# Shaping a minibinder for a Roseomonas hemerythrin domain

The target is a hemerythrin domain-containing protein from Roseomonas. Its site is mostly helical, mixing hydrophobic and charged side chains, and includes the C-terminal tail. The binder has 65 residues in two helices. Every structure and outcome here is computed rather than measured.

Target sequence: MMVETAQQEGRVLRLCDGWRDEFEQRVRVLAEEHAALRNLCDRLERIADDLPRQPAAEERQAVIRDLQSLMGRHQQREDAFLSSLLRGQGSTPLERGLLARIRWHHAQDEMHARDLSCALQAARPEGFPIGAEAMGYMLRCFFDGCRRAMAFEELAILVLARQRLSGRAAGILIQSLGSLQEP

Starting binder: MSIAEELVSLIILYTQYFFIYRQLEYKFKKSGNKKIKKILKKLKKTQKKLRKKFKKALKKFLKSF

Folding the sequences together gives this model.
Amino acid sequence: MMVETAQQEGRVLRLCDGWRDEFEQRVRVLAEEHAALRNLCDRLERIADDLPRQPAAEERQAVIRDLQSLMGRHQQREDAFLSSLLRGQGSTPLERGLLARIRWHHAQDEMHARDLSCALQAARPEGFPIGAEAMGYMLRCFFDGCRRAMAFEELAILVLARQRLSGRAAGILIQSLGSLQEP
Amino acid sequence: MSIAEELVSLIILYTQYFFIYRQLEYKFKKSGNKKIKKILKKLKKTQKKLRKKFKKALKKFLKSF
């Protein structure tokens, strides 16, 4: 239950409100980044579905750029946000486990994005050197893995932040988790 | 086990089953193997049950706010 508190209680209430506003902004940024990554996953899925037909050069270069830059930026911001959620109190085994799994996801996604980017860059008019079947497997491992990781991350933030989230911030995360329900 | 731990367990299981489902679905499209199709049907049923449990647990967790 969100309760509006009287302003006569002063600066303590304002600091609490400012802190919730900052968390809400961080959640909005993270949700936007996950939406961009889901868009990347959708584009990669279309490329995989169309194989052995190759994507247009412009589309191929666009997904390569996003694999190289969007992932790293997102992972850095998310790591910083998660670290801020754990500061100021001791962490439980659950909280430590959530963070460890997210870091493992980030390391795996970074490695797979690098491999996928290299494979896409190697495209030739006659096909991918690794072949269409291997390319398709590589694409699908990445975009399904990335979608799985984002869903876990969204739930983890909901759990880690808990009562520190406003109803609006929690709603943003719940809405992002909505895509979990249907492939 | 707390409701938070239940949610984490459910999302791990659901996303693992979804990932396996998608990999097997691709193999089925390439081979037409009827044994894979049968496994896919079982995985879909399990995913549906896990999704329902997750939604219920999430509702309980949100009530604790």

Each variant is made from, and compared with, the best design so far, called the working design. Mutations are always the binder's, and residues numbered above 65 are always the target's.

## The hydrophobic face and its charged border

Problem: Is the effect of F54S on affinity positive, negative or null?

Solution: Strongly negative, the prediction says. F54, on helix 2, rests against target L155 and L180, whereas the serine variant finds no reliable binding arrangement. Serine is probably too small and polar to cover those leucines.

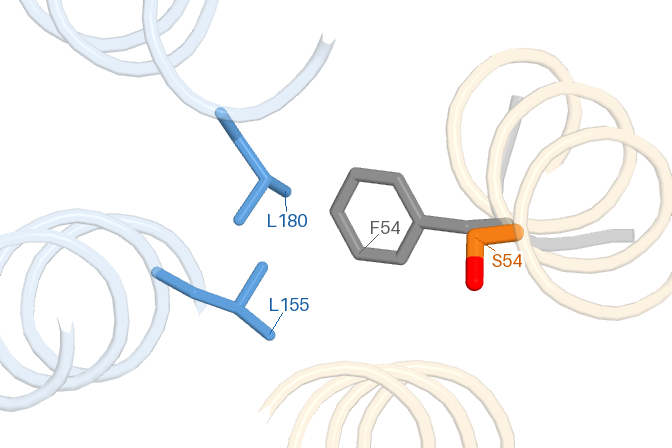
F54S overlaid on the earlier pose near L155 and L180, with the old side chain gray, the new one orange and target residues blue. In every panel, a dashed line is a polar contact in that particular model; the description keeps to bonds found in a majority of the models.

Problem: Does V8I undermine what the working design already does well?

Solution: Yes, predicted binding weakens. V8, on helix 1, touches target L94 and L98. Isoleucine keeps L98 but trades L94 for L155, suggesting that even one extra carbon disturbs the fit.

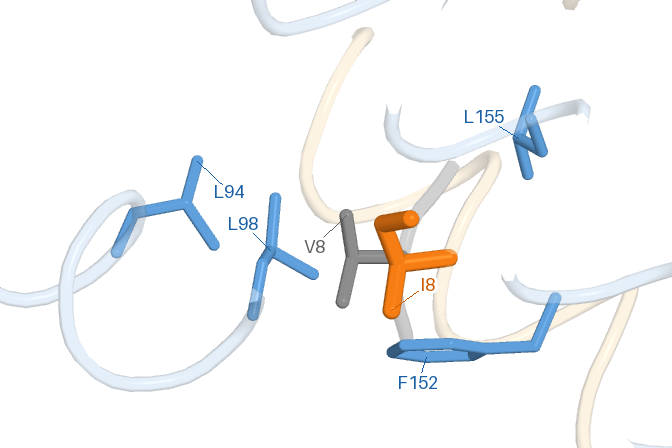
V8I beside target L94, L98, F152 and L155.

Problem: R22L would impair recognition of the target. True?

Solution: True, modelled recognition suffers. R22, on helix 1, forms salt bridges with target E45 and D144. Leucine instead contacts R140 and C141, and the binder shifts. The lost charge pairs probably outweigh any relief from repulsion by nearby R147.

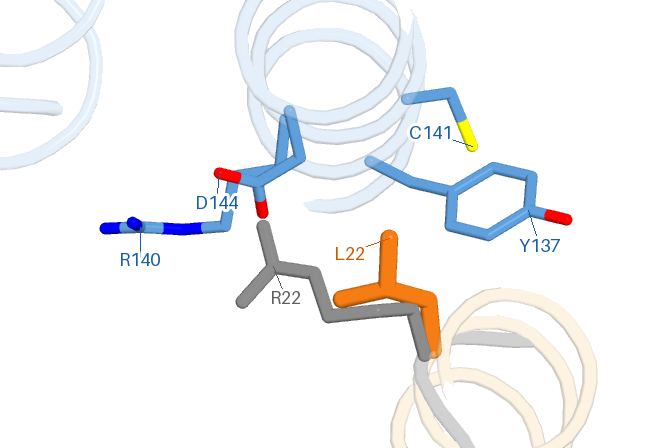
R22L near target Y137, R140, C141 and D144, with the old binder overlaid on the new pose.

Problem: Only variants that improve binding are worth keeping. Does Q23L qualify?

Solution: It does: predicted binding rises, and L23 joins the working design. Glutamine only grazes the target, while leucine settles against R140, plausibly along the nonpolar stretch of its side chain. Binder R51 also gains contact with E182.

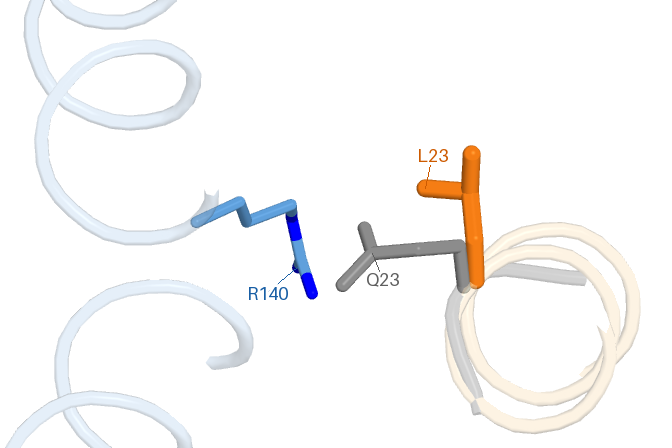
Q23L beside target R140, with the old binder overlaid on the new pose.

Problem: Following I12M, how does the binder compare with the working design?

Solution: It is predicted to bind worse. Methionine keeps isoleucine's contacts with target R101 and F152 and adds R148, but binder V8 loses L98 and F54 loses L177. The longer, more flexible chain may unsettle the surrounding packing.

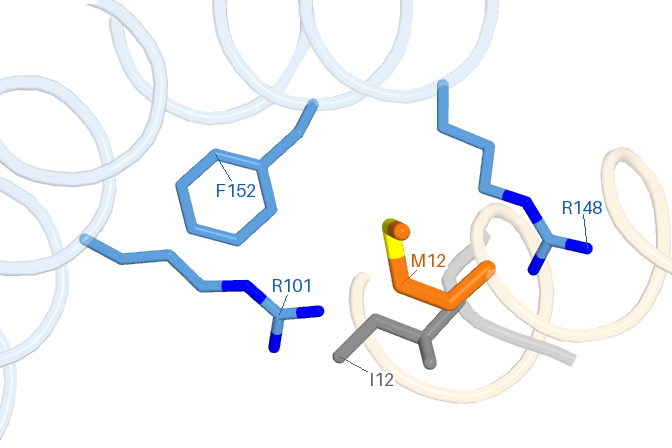
I12M among target R101, R148 and F152.

Problem: What's the verdict on I11Q?

Solution: Favourable: computed binding improves, and Q11 is carried forward. I11 lies against target A151, F152 and L155. Glutamine keeps the last two and hydrogen-bonds to the A151 backbone. Binder T15 and the I12 backbone gain hydrogen bonds to R148, though R51 loses one to L180. The benefit may come from this wider rearrangement.

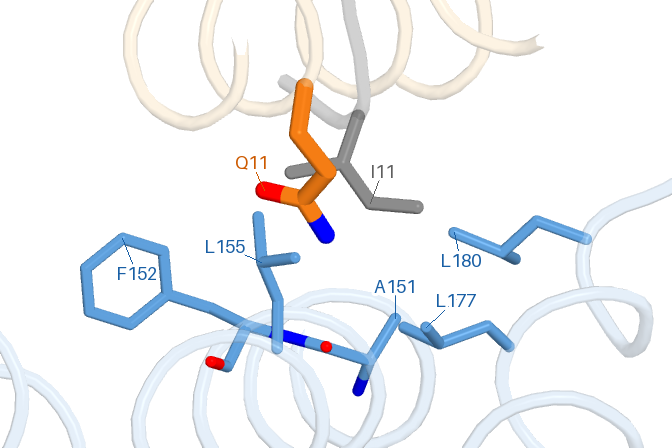
I11Q among target A151, F152, L155, L177 and L180.

Problem: Is the effect of Q16D on affinity positive, negative or null?

Solution: Null in the prediction, so Q16 stays. Glutamine leans on target R148, while aspartate forms salt bridges with both R101 and R148. However, the hydrogen bonds from binder I12 and T15 to R148 disappear, perhaps cancelling the gain.

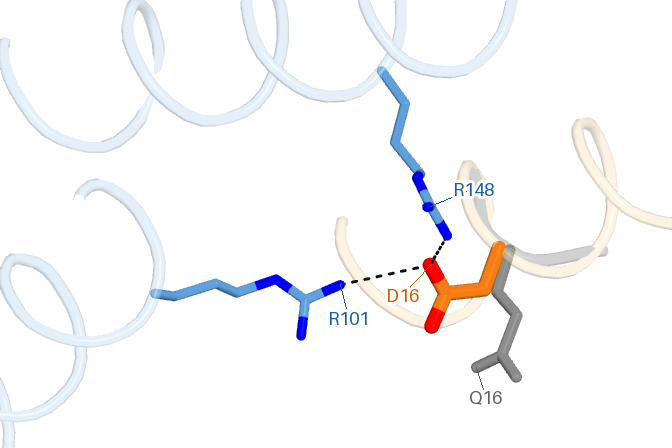
Q16D facing target R101 and R148.

## The ends of the interface and the grooves between

Problem: Do K30V, S31T, F54Y and F65L together undermine the working design's strengths?

Solution: No, they build on them: predicted binding improves, and all four are kept. V30 reaches target E133, where lysine had no lasting contact. Position 31 stays off the target. F54 by now only brushes L155, whereas Y54 touches L180 and hydrogen-bonds to the L177 backbone. L65 keeps R162 but gives up L158. No single mutation can take the credit.

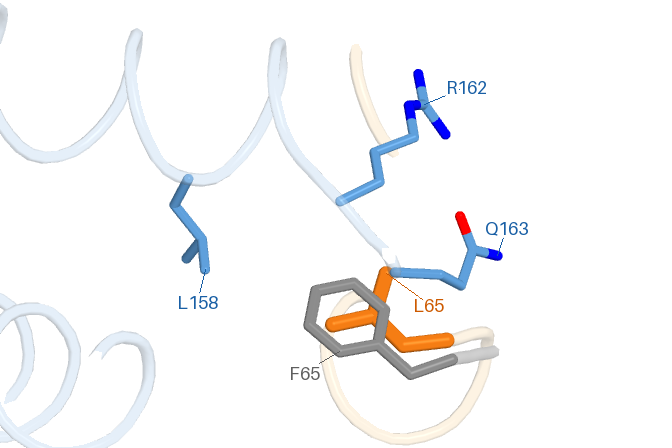
F65L beside target L158, R162 and Q163.

Problem: L65Y would impair recognition of the target. True?

Solution: Not true; modelled recognition holds steady, and L65 stays. At the binder's tip, tyrosine keeps target R162, hydrogen-bonds to its backbone and reaches L158. Binder F61 meanwhile loses R162, so the contacts may simply be redistributed.

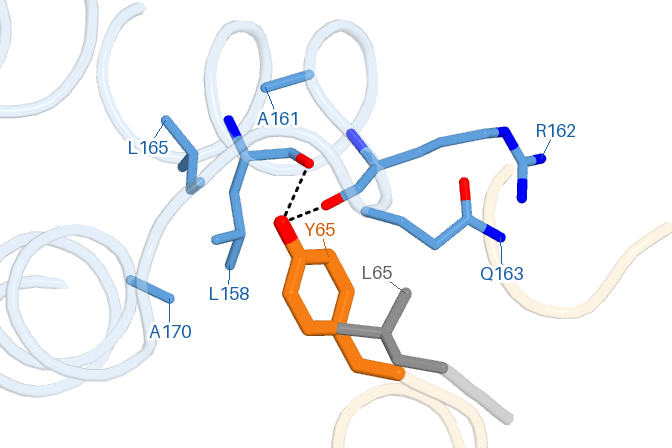
L65Y near target L158, R162, Q163 and their neighbours.

Problem: If only improved binding counts, does the combination of V8W, Q11V, V30H and K44Y qualify?

Solution: It doesn't; predicted binding falls sharply. No dependable complex emerges to replace the contacts of V8 with target L98 and F152, Q11 with A151, or V30 with E133. K44 only skimmed P183. Crowding by tryptophan would fit the V8I result, but the cause is not isolated.

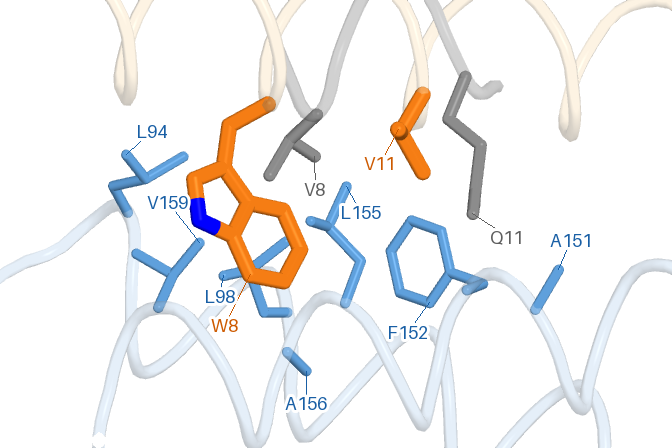
V8W and Q11V near target L94, L98, A151, F152 and L155.

Problem: Following F18Y, how does the binder compare with the working design?

Solution: It is expected to bind comparably, so F18 remains. Both rings lie along target Q181, E182 and P183. Tyrosine adds a hydrogen bond to Q181, which may be worth little where water competes for it.

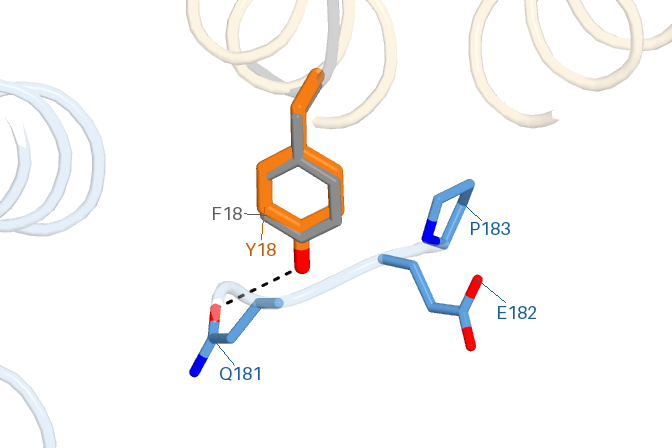
F18Y against target Q181, E182 and P183.

Problem: What's the verdict on Q11R, F19A, Q47M and L58V together?

Solution: Unfavourable, with much weaker predicted binding. R11 keeps target L155 and L180 but loses A151. A19 touches R148 in place of F19's C141, D144 and G145. M47 and V58 retain P183 and L177, respectively. The hydrogen bonds from binder I12 and T15 to R148 also vanish. A charge among leucines and a missing ring are both plausible causes.

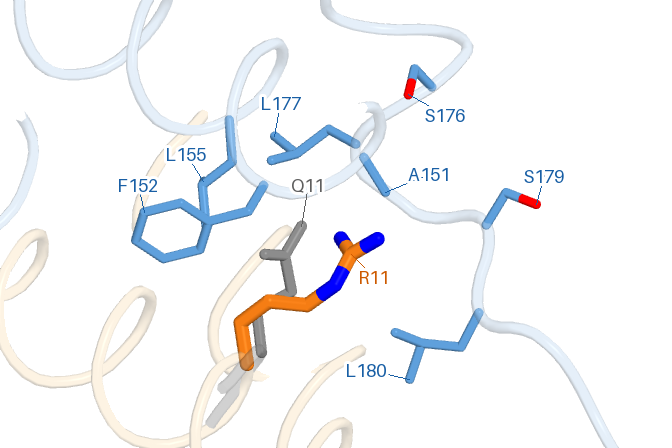
Q11R near target A151, F152, L155, L177 and L180.

## The target-facing side of helix 1

Problem: Is the effect of Q11M on affinity positive, negative or null?

Solution: Null, as computed, and Q11 stays. Methionine cannot make glutamine's hydrogen bond to target A151, but still touches A151, L155 and L180 and adds F152. Hydrophobic packing appears to compensate.

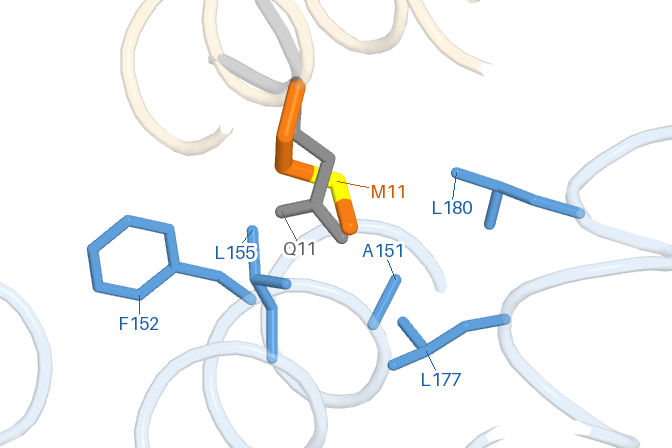
Q11M among target A151, F152, L155, L177 and L180.

Problem: Does F19M undermine what the working design does well?

Solution: No, predicted binding keeps pace, though F19 is retained. Methionine holds target D144 and G145 and swaps C141 for R148, while binder Q16, L23 and K27 each lose a contact. A sizeable nonpolar side chain seems sufficient here, even without a ring.

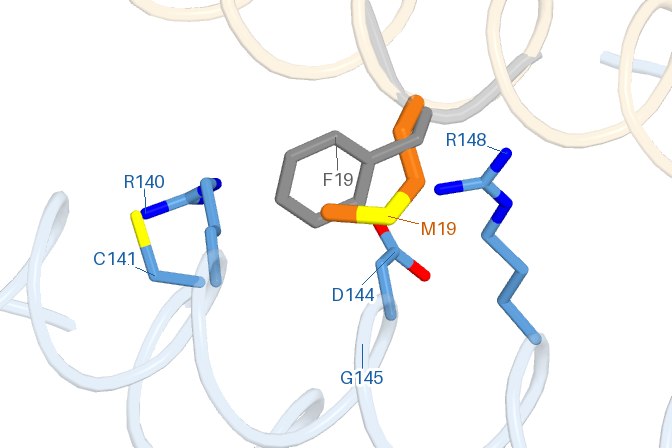
F19M near target R140, C141, D144, G145 and R148.

Problem: Q11I would impair recognition of the target. True?

Solution: Not true; predicted recognition is steady, and Q11 remains. Isoleucine drops the hydrogen bond but keeps target A151, L155 and L180, and binder V8 regains L94. Glutamine's earlier advantage may therefore depend on the rest of the binder, although the contacts don't show how.

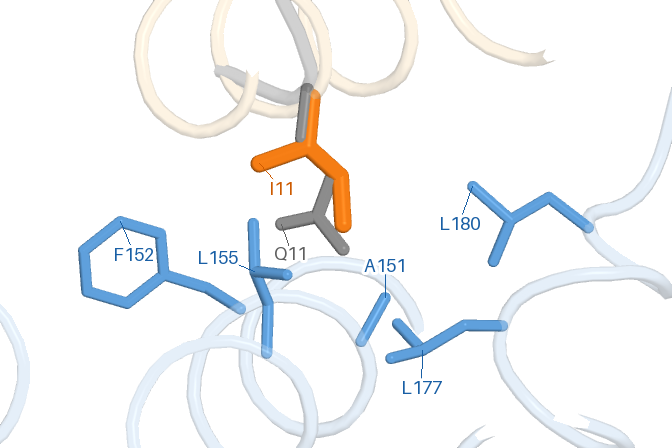
Q11I among target A151, F152, L155, L177 and L180.

Problem: With room only for variants that improve binding, does V30N qualify?

Solution: It doesn't; modelled binding is flat, so V30 stays. Valine and asparagine both touch target E133, and binder Q11 loses L180. This edge position seems to accept either polarity.

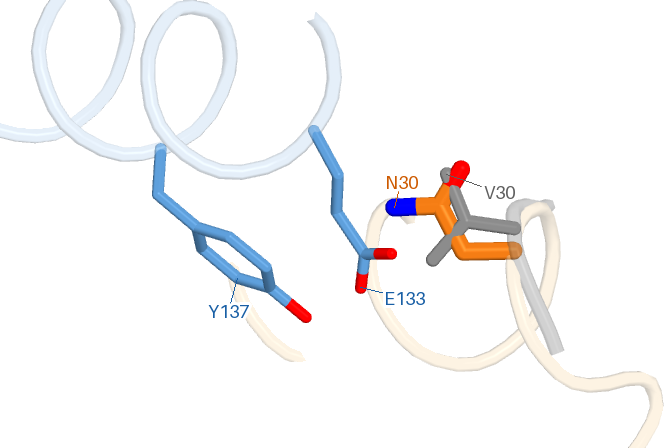
V30N beside target E133 and Y137.

## The whole interface

The best design overall carries I11Q, Q23L, K30V, S31T, F54Y and F65L. It is predicted to bind far better than the start, with a confidently modelled interface.

Final binder: MSIAEELVSLQILYTQYFFIYRLLEYKFKVTGNKKIKKILKKLKKTQKKLRKKYKKALKKFLKSL

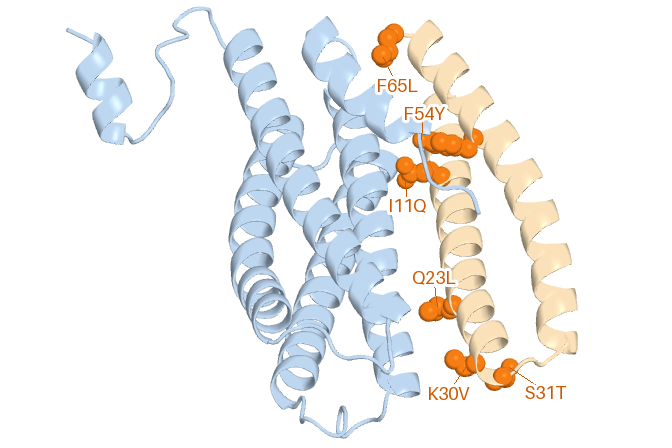
The final complex, with the target pale blue, the binder pale orange and side chains that differ from the start as orange spheres.

The predictions favor closely fitted nonpolar side chains on the target's hydrophobic face: valine at binder position 8, isoleucine at 12, and an aromatic at 54 against L180. Position 11 accepts glutamine, methionine or isoleucine in the final setting. Binder L58, F61 and L62 cover further hydrophobic surface but are not tested individually.

On the charged side, the predictions favor arginine at 22 for target E45 and D144, leucine at 23 against R140, and phenylalanine or methionine at 19. The hydrogen bonds from binder I12 and T15 to R148 also look worth preserving.

They argue against enlarging position 8, putting methionine at 12, shrinking 54 to serine or replacing R22 with leucine. Added polar bonds at 16, 18 and 65 bring no predicted gain, so a new contact is best weighed against what its neighbours lose.